Swapping residues in a nanobody against a KTSC domain protein

The target is a bacterial KTSC domain-containing protein: MTPYKNLEGLSGVTAYKIAAESIAVEFNHDSIYLYTYTSAGKRVIEKMKKLAQSGKGLSTYISQQVKDKFESVVSS

The starting nanobody, numbered sequentially along its chain, is: QVQLVESGGGLVQAGGSLRLSCAASGYLDSYRTVGWFRQAPGKEREGVAAMDTKSGYLLYADSVKGRFTISRDKGKNTVYLQMDSLKPEDTATYYCAALDGYGLDGPVDQWGQGTQVTVSS

This is the structural model for those sequences.
């Protein structure tokens, strides 16, 4: 996975992986959430990809706008 | 909803130590993140330290790494901030916070009332 830059500090996002219609987001080096066009819609996923690559705003966007719209989660 | 009450603030000389406590009323594990913020006069409130309530993962602001330690006693439903090697720039009101999301950059659901820490040179 690609390390998240965390340019504004104290984000819980630690890494991400972009695919054509999805993004996987790792929190706290532990939980990995898969967000897909099916679970959250294309507009949301494309916004998440942009925020992930910019290194800021992703966890805030997830908390406020995406919420529980993930397809799956894997935790240790 | 939980309620958060901070204590343990005070006046301390630079280089000294202080331990803050945050007593929670209610089920703190219903939140993903518990942590500490601080606000110095004339500045924005900033995150200091966080704990993931399920994984135990710890997150610190760069300015406090190696000097501050967040910990928790689940039996006492209490979160602590141990502050060592204190500097005058650590002077602030310290707030306990509970958040639904990961880390400290999202919306805070519950705030404590704050406790004052003053570090003299």
């Amino acid at each position: 996975m690609t390390p998240y830059k965390n340019l504004e500090g104290l984000s819980g996002v630690t890494a991400y992986k972009i695919a054509a219609e999805s993004i996987a987001v790792e929190f706290n080096h532990d939980s990995i959430y898969l967000y897909t066009y099916t679970s959250a819609g294309k507009r949301v996923i494309e916004k998440m990809k942009k925020l992930a690559q910019s290194g800021k705003g992703l966890s805030t966007y997830i908390s406020q706008q995406v919420k529980d719209k993930f397809e799956s989660v894997v935790s240790s | 909803q939980v309620q958060l009450v901070e204590s343990g603030g005070g006046l301390v000389q630079a280089g000294g130590s202080l331990r803050l406590s945050c007593a929670a009323s209610g089920y703190l594990d219903s939140y993903r993140t518990v942590g500490w913020f601080r606000q110095a006069p004339g500045k924005e409130r900033e995150g200091v330290a966080a704990m993931d309530t399920k994984s135990g993962y710890l997150l610190y602001a760069d300015s406090v790494k190696g000097r501050f330690t967040i910990s928790r006693d689940k039996g006492k439903n209490t979160v602590y901030l141990q502050m060592d090697s204190l500097k005058p720039e650590d002077t602030a009101t310290y707030y306990c916070a509970a958040l639904d999301g990961y880390g400290l950059d999202g919306p805070v659901d519950q705030w404590g009332q704050g406790t004052q820490v003053t570090v003299s040179s």

All structures here are modeled, so every effect on binding is a prediction and not a measurement.

The first mutant combines R32→L in CDR1 with G101→F in CDR3, and it ranks higher than the starting design. Binder position 32 has no lasting contact with the target in either form. G101 only grazes target S63, whereas the new phenyl ring lies against target F27, S59, I62 and S63. Covering this partly hydrophobic patch is the likely benefit, although the swaps are not tested separately. Both are kept in the parent sequence, the best design so far and the basis for the next mutant.

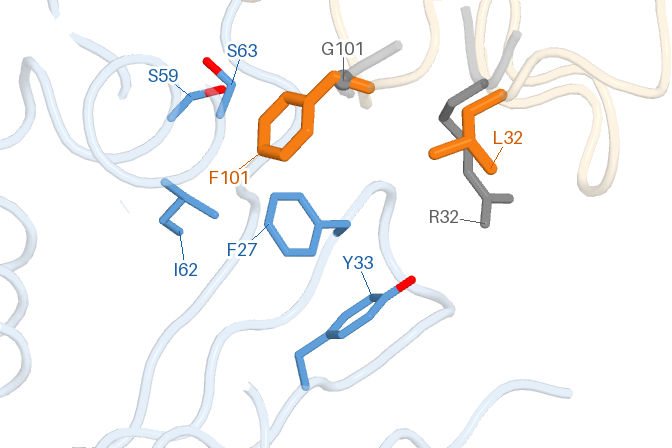
G101→F and R32→L with target F27, S59, I62 and S63, showing old side chains in gray, new ones in orange and target residues in blue. These views use one predicted model apiece and draw its polar contacts as dashes; the text goes by what most predictions agree on, which may be fewer bonds.

Y102→F, in CDR3, is inferior to the parent sequence by the score. Either ring rests against target F27 and Y33, but only tyrosine has the hydroxyl to hydrogen-bond with Y33. The swap removes just that group, which suggests the bond is worth having. Y102 stays.

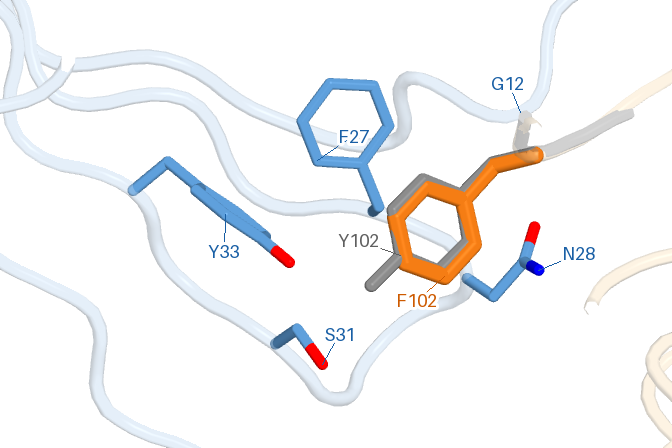
Y102→F beside target F27 and Y33.

Pairing K54→Q in CDR2 with F101→V gives a mutant that ranks lower. Neither lysine nor glutamine at binder position 54 engages the target consistently in these models. Valine at 101 still meets target S63 but no longer reaches F27, S59 or I62. The shorter side chain is a plausible cause, though a share for Q54 cannot be excluded, and neither swap is kept.

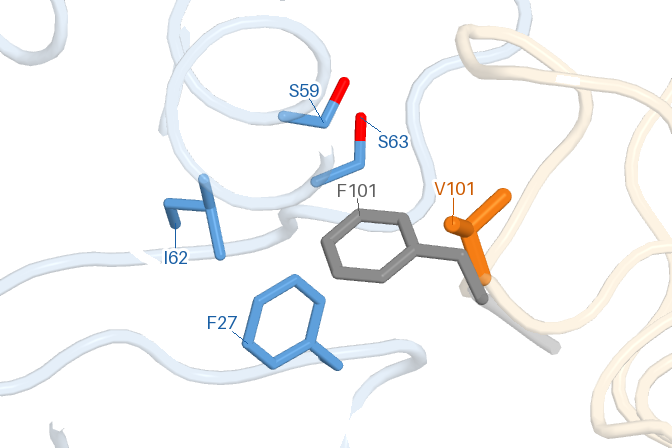
F101→V with target F27, S59, I62 and S63.

The CDR3 swaps G103→T and L104→N are together predicted to be severely damaging. In the parent sequence, G103 skims target L10, S11 and G12, while L104 leans on target L10 and shares a backbone-to-backbone hydrogen bond with it. The mutant cannot be placed reliably on the target, so its contacts are unknown. Threonine may crowd the close approach of the two loops, and polar asparagine may be a poor partner for a leucine.

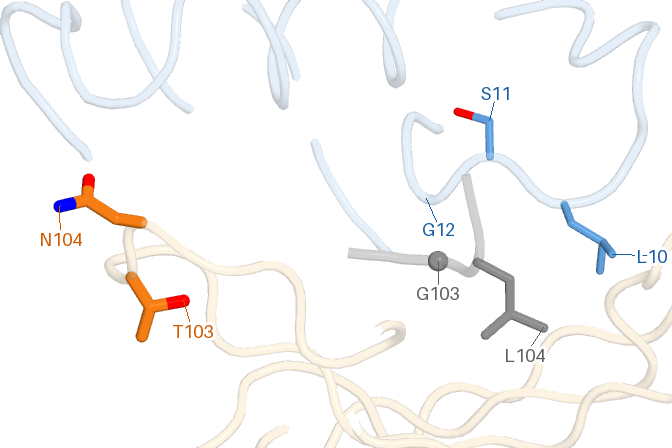
G103→T and L104→N laid onto the parent's pose, near target L10, S11 and G12.

With D52→H in CDR2, the design ranks far lower. The aspartate both touches and hydrogen-bonds to target N28, and histidine keeps only the touch. Binder D105 also trades a hydrogen bond to the backbone of target S11 for one to target S59. Either the missing N28 bond or the bulk of the ring could be responsible, and this mutant alone cannot tell them apart.

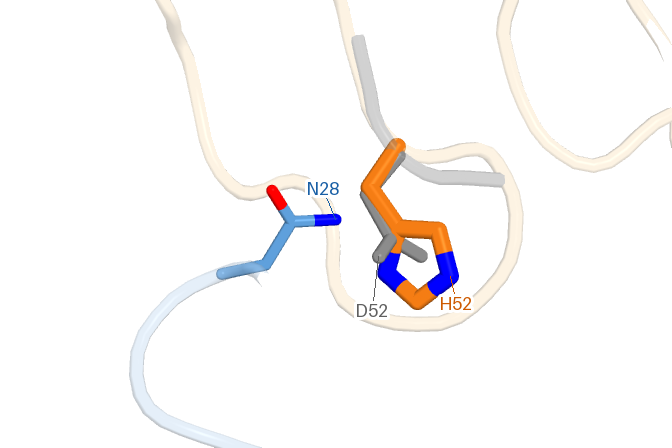
D52→H next to target N28.

S55→N, also in CDR2, is predicted to be advantageous. Serine makes only glancing contact with target N28 and D30, while the longer asparagine forms a hydrogen bond to the backbone of N28. Nearby, binder Y57 gains contact with target T14. The amide seems to have the reach to secure CDR2 against this target loop, and N55 joins the parent sequence.

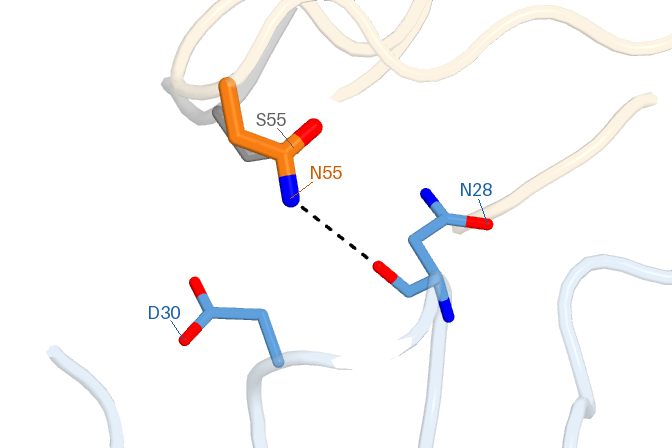
S55→N with target N28 and D30.

Against this new parent, Y102→L is far inferior by the score. Leucine still meets target F27 but gives up both the contact and the hydrogen bond with target Y33. The losses spread: binder N55 loses its bond to target N28, binder Y57 leaves target T14, and binder F101 leaves target F27, although binder D105 gains a bond to target S59. The tyrosine appears to help seat both binding loops.

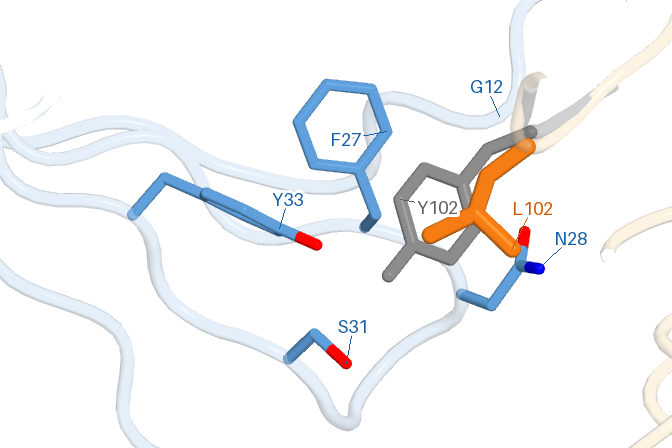
Y102→L among target F27, N28 and Y33.

The mutant carrying N55→T and Y102→K ranks much lower. Threonine rests against target D30 instead of bonding to the N28 backbone. Lysine lies along target F27 and N28 without engaging Y33, and binder F101 again slips off target F27. A flexible, charged chain is probably a poor substitute for a ring on this aromatic surface, but the cost cannot be divided between the swaps.

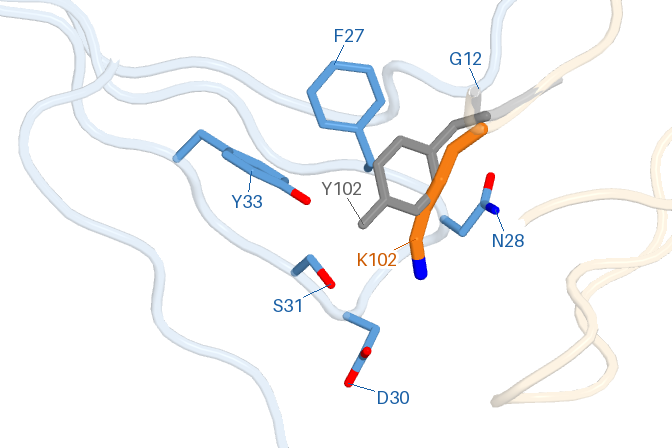
Y102→K with target F27, N28, D30 and Y33.

L59→N, in the binder's CDR2, is predicted to be damaging. Asparagine keeps the contact with target L10 and even adds a hydrogen bond to the backbone of target S11. Elsewhere, binder Y57 loses target T14, and binder D105 exchanges packing against target S59 for a hydrogen bond to it. A polar group must shed water to enter an interface, so the new bonds may not repay the loss of a leucine-to-leucine contact. The binder keeps L59.

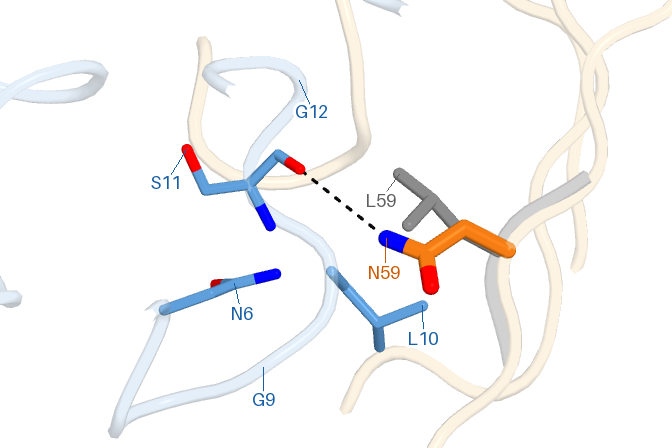
Binder L59→N beside target G9, L10 and S11.

G106→L in CDR3 ranks far below the parent sequence. Glycine only brushes target S63, whereas leucine presses against target S59 and T60. Its neighbor, binder D105, stops packing against S59 but gains hydrogen bonds to both of those target residues. The added contacts do not explain the result. One possibility is that the loop needs a backbone shape that glycine adopts easily and leucine does not.

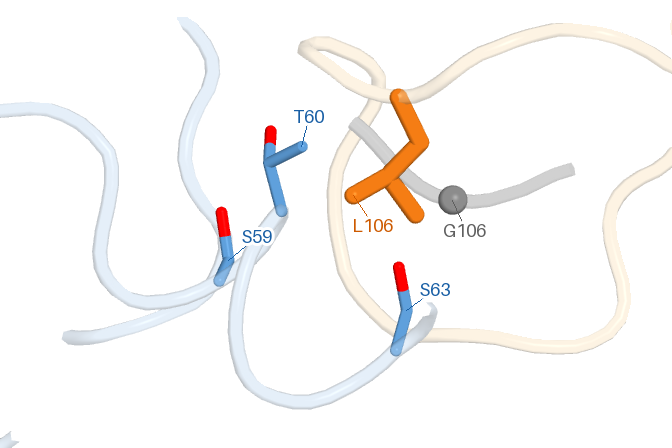
G106→L with target S59, T60 and S63.

D52→G is superior by the score and enters the parent sequence. The hydrogen bond and close contact with target N28 both go, leaving glycine only just in touch with it, so the contacts offer no direct reason for the gain. Removing the side chain may relieve crowding or avoid partly burying a charge. In hindsight, histidine's trouble at this position was more likely its size than the missing bond.

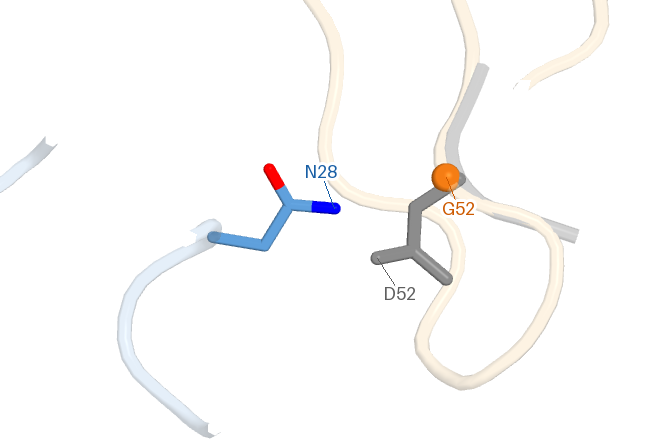
D52→G next to target N28.

Made together, N55→Q and F101→Q are predicted to be highly damaging. The parent uses N55 to bond to the backbone of target N28, and F101 to cover target F27, S59, I62 and S63. No dependable arrangement emerges for the mutant. Glutamine may be too long at 55 and too polar at 101, and either flaw could dominate.

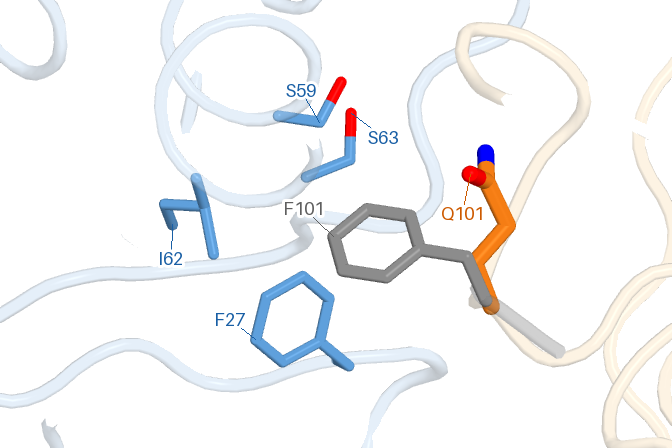
F101→Q laid onto the parent's pose, with target F27, S59, I62 and S63.

Next come F101→I and G106→S, a pair that ranks far lower. They replace the ring spanning target F27 and the nearby helix, along with the glycine beside target S63, and the model no longer settles on a binding position. Isoleucine is hydrophobic but, like valine, branches close to the backbone and lacks a broad flat face. Shape may therefore matter at 101, although losing G106 could also account for the drop.

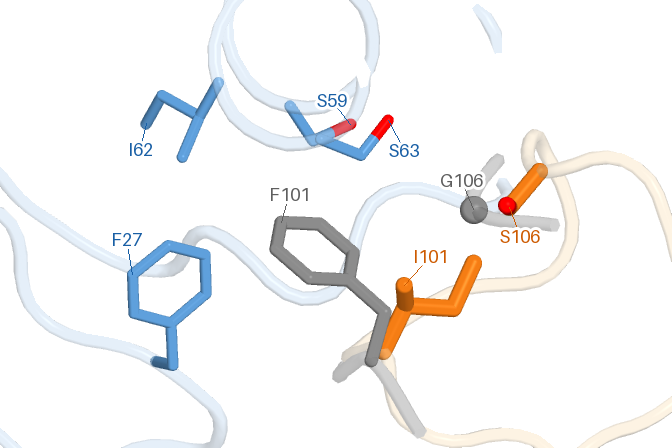
F101→I and G106→S laid onto the parent's pose, near target F27, S59, I62 and S63.

By the score, Y102→V is greatly inferior. The mutant's placement is too uncertain for contacts to be read, but valine has neither the ring that lay against target F27 and Y33 nor the hydroxyl that bonded to Y33. Phenylalanine was a plain loss here, while leucine and valine are large ones, which suggests that both parts of the tyrosine contribute.

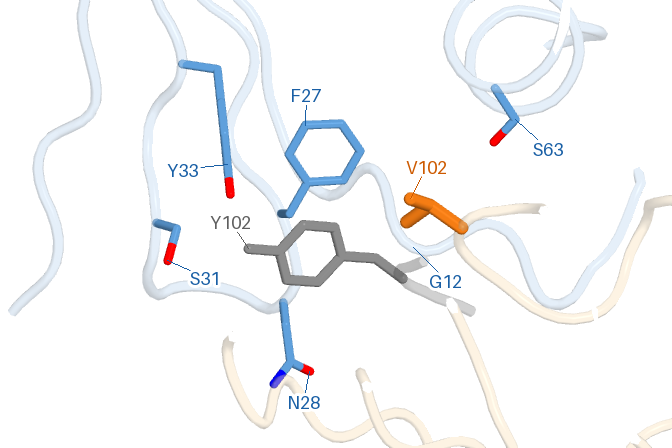
Y102→V with target F27, S31 and Y33.

N55→D sends the design far down the ranking. Asparagine bonded to the backbone of target N28, and with aspartate there is no trustworthy model of the complex. The two side chains are almost the same shape, but aspartate cannot donate a hydrogen bond to a backbone carbonyl. It also brings a negative charge near target D30, so repulsion may add to the cost.

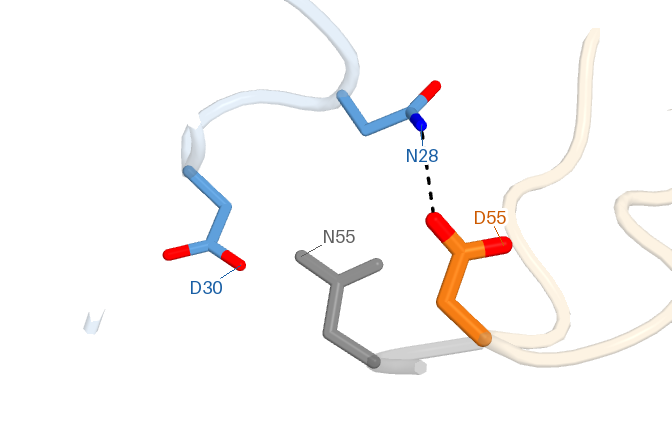
N55→D beside target N28 and D30.

K54→V is predicted to be very damaging. Although this lysine had no stable partner in an earlier parent, in the current one it forms a salt bridge with target D30 and hydrogen bonds to target S75 and the backbone of S76. A valine side chain can make none of these, which probably explains why the mutant finds no convincing position. A residue's role needs checking again whenever the sequence around it has changed.

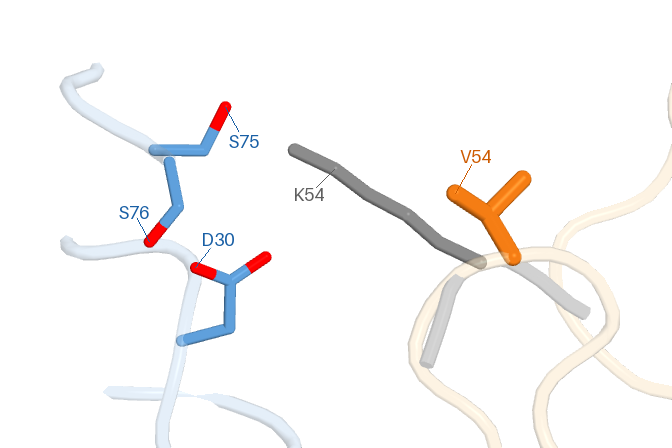
K54→V laid onto the parent's pose, with target D30, S75 and S76.

Combining G52→L with G103→Q yields a mutant that ranks much lower. In the parent sequence, G52 sits lightly against target N28, and G103 against target L10, S11 and G12. Where the mutant would sit is unresolved. Both glycines may occupy places with little room for a side chain, though the pair does not show which matters more.

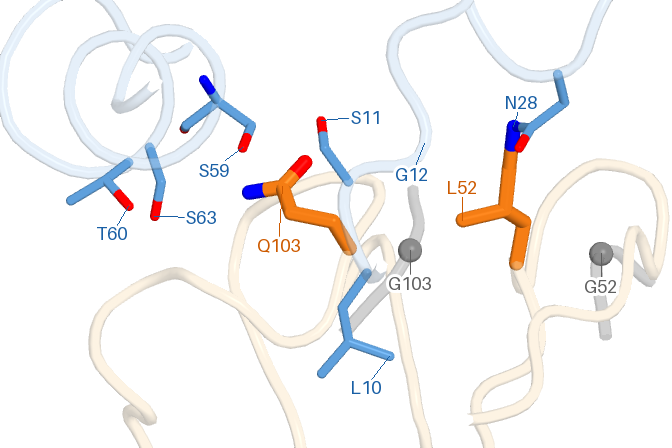
G52→L and G103→Q with target L10, S11, G12 and N28.

The best design overall carries R32→L, D52→G, S55→N and G101→F. It ranks far higher than the start, and its interface is modeled with confidence. Its sequence is: QVQLVESGGGLVQAGGSLRLSCAASGYLDSYLTVGWFRQAPGKEREGVAAMGTKNGYLLYADSVKGRFTISRDKGKNTVYLQMDSLKPEDTATYYCAALDFYGLDGPVDQWGQGTQVTVSS

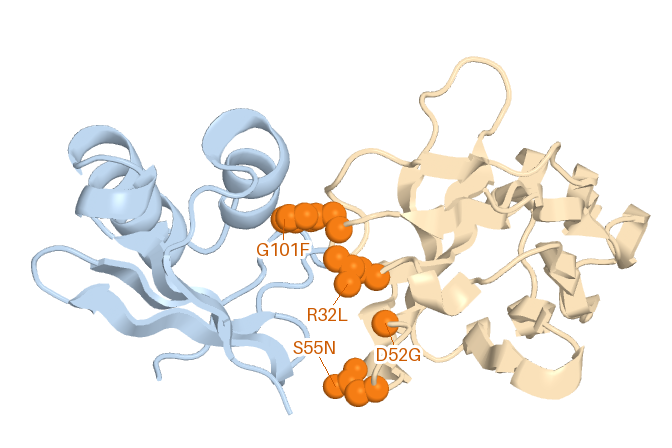
The final complex, with the target in pale blue, the binder in pale orange and side chains that differ from the start as orange spheres.

Against this target, the predictions favor two adjacent aromatic residues in CDR3: phenylalanine at 101 to cover target F27 and the helix residues S59, I62 and S63, and tyrosine at 102 to lie against target F27 and Y33 and bond to the latter. They favor leucines at binder positions 59 and 104 around target L10, though 104 was changed only as part of a pair. In CDR2, they favor lysine at 54 facing target D30 and a neutral amide at 55 for the backbone of target N28. Binder Y57 rests on target T14, N28 and H29, and binder D105 sits near the like charge of target E8, but neither was varied.

The predictions disfavor nonaromatic replacements at binder positions 101 and 102, a negative charge at 55 and a polar amide at 59. They also favor glycine at 52 and 106, and probably at 103, over anything bulky. An extra contact is not enough by itself: the hydrogen bond from binder D105 to target S59 appears in several lower-ranked mutants, while giving up the bond at position 52 accompanies better predicted binding.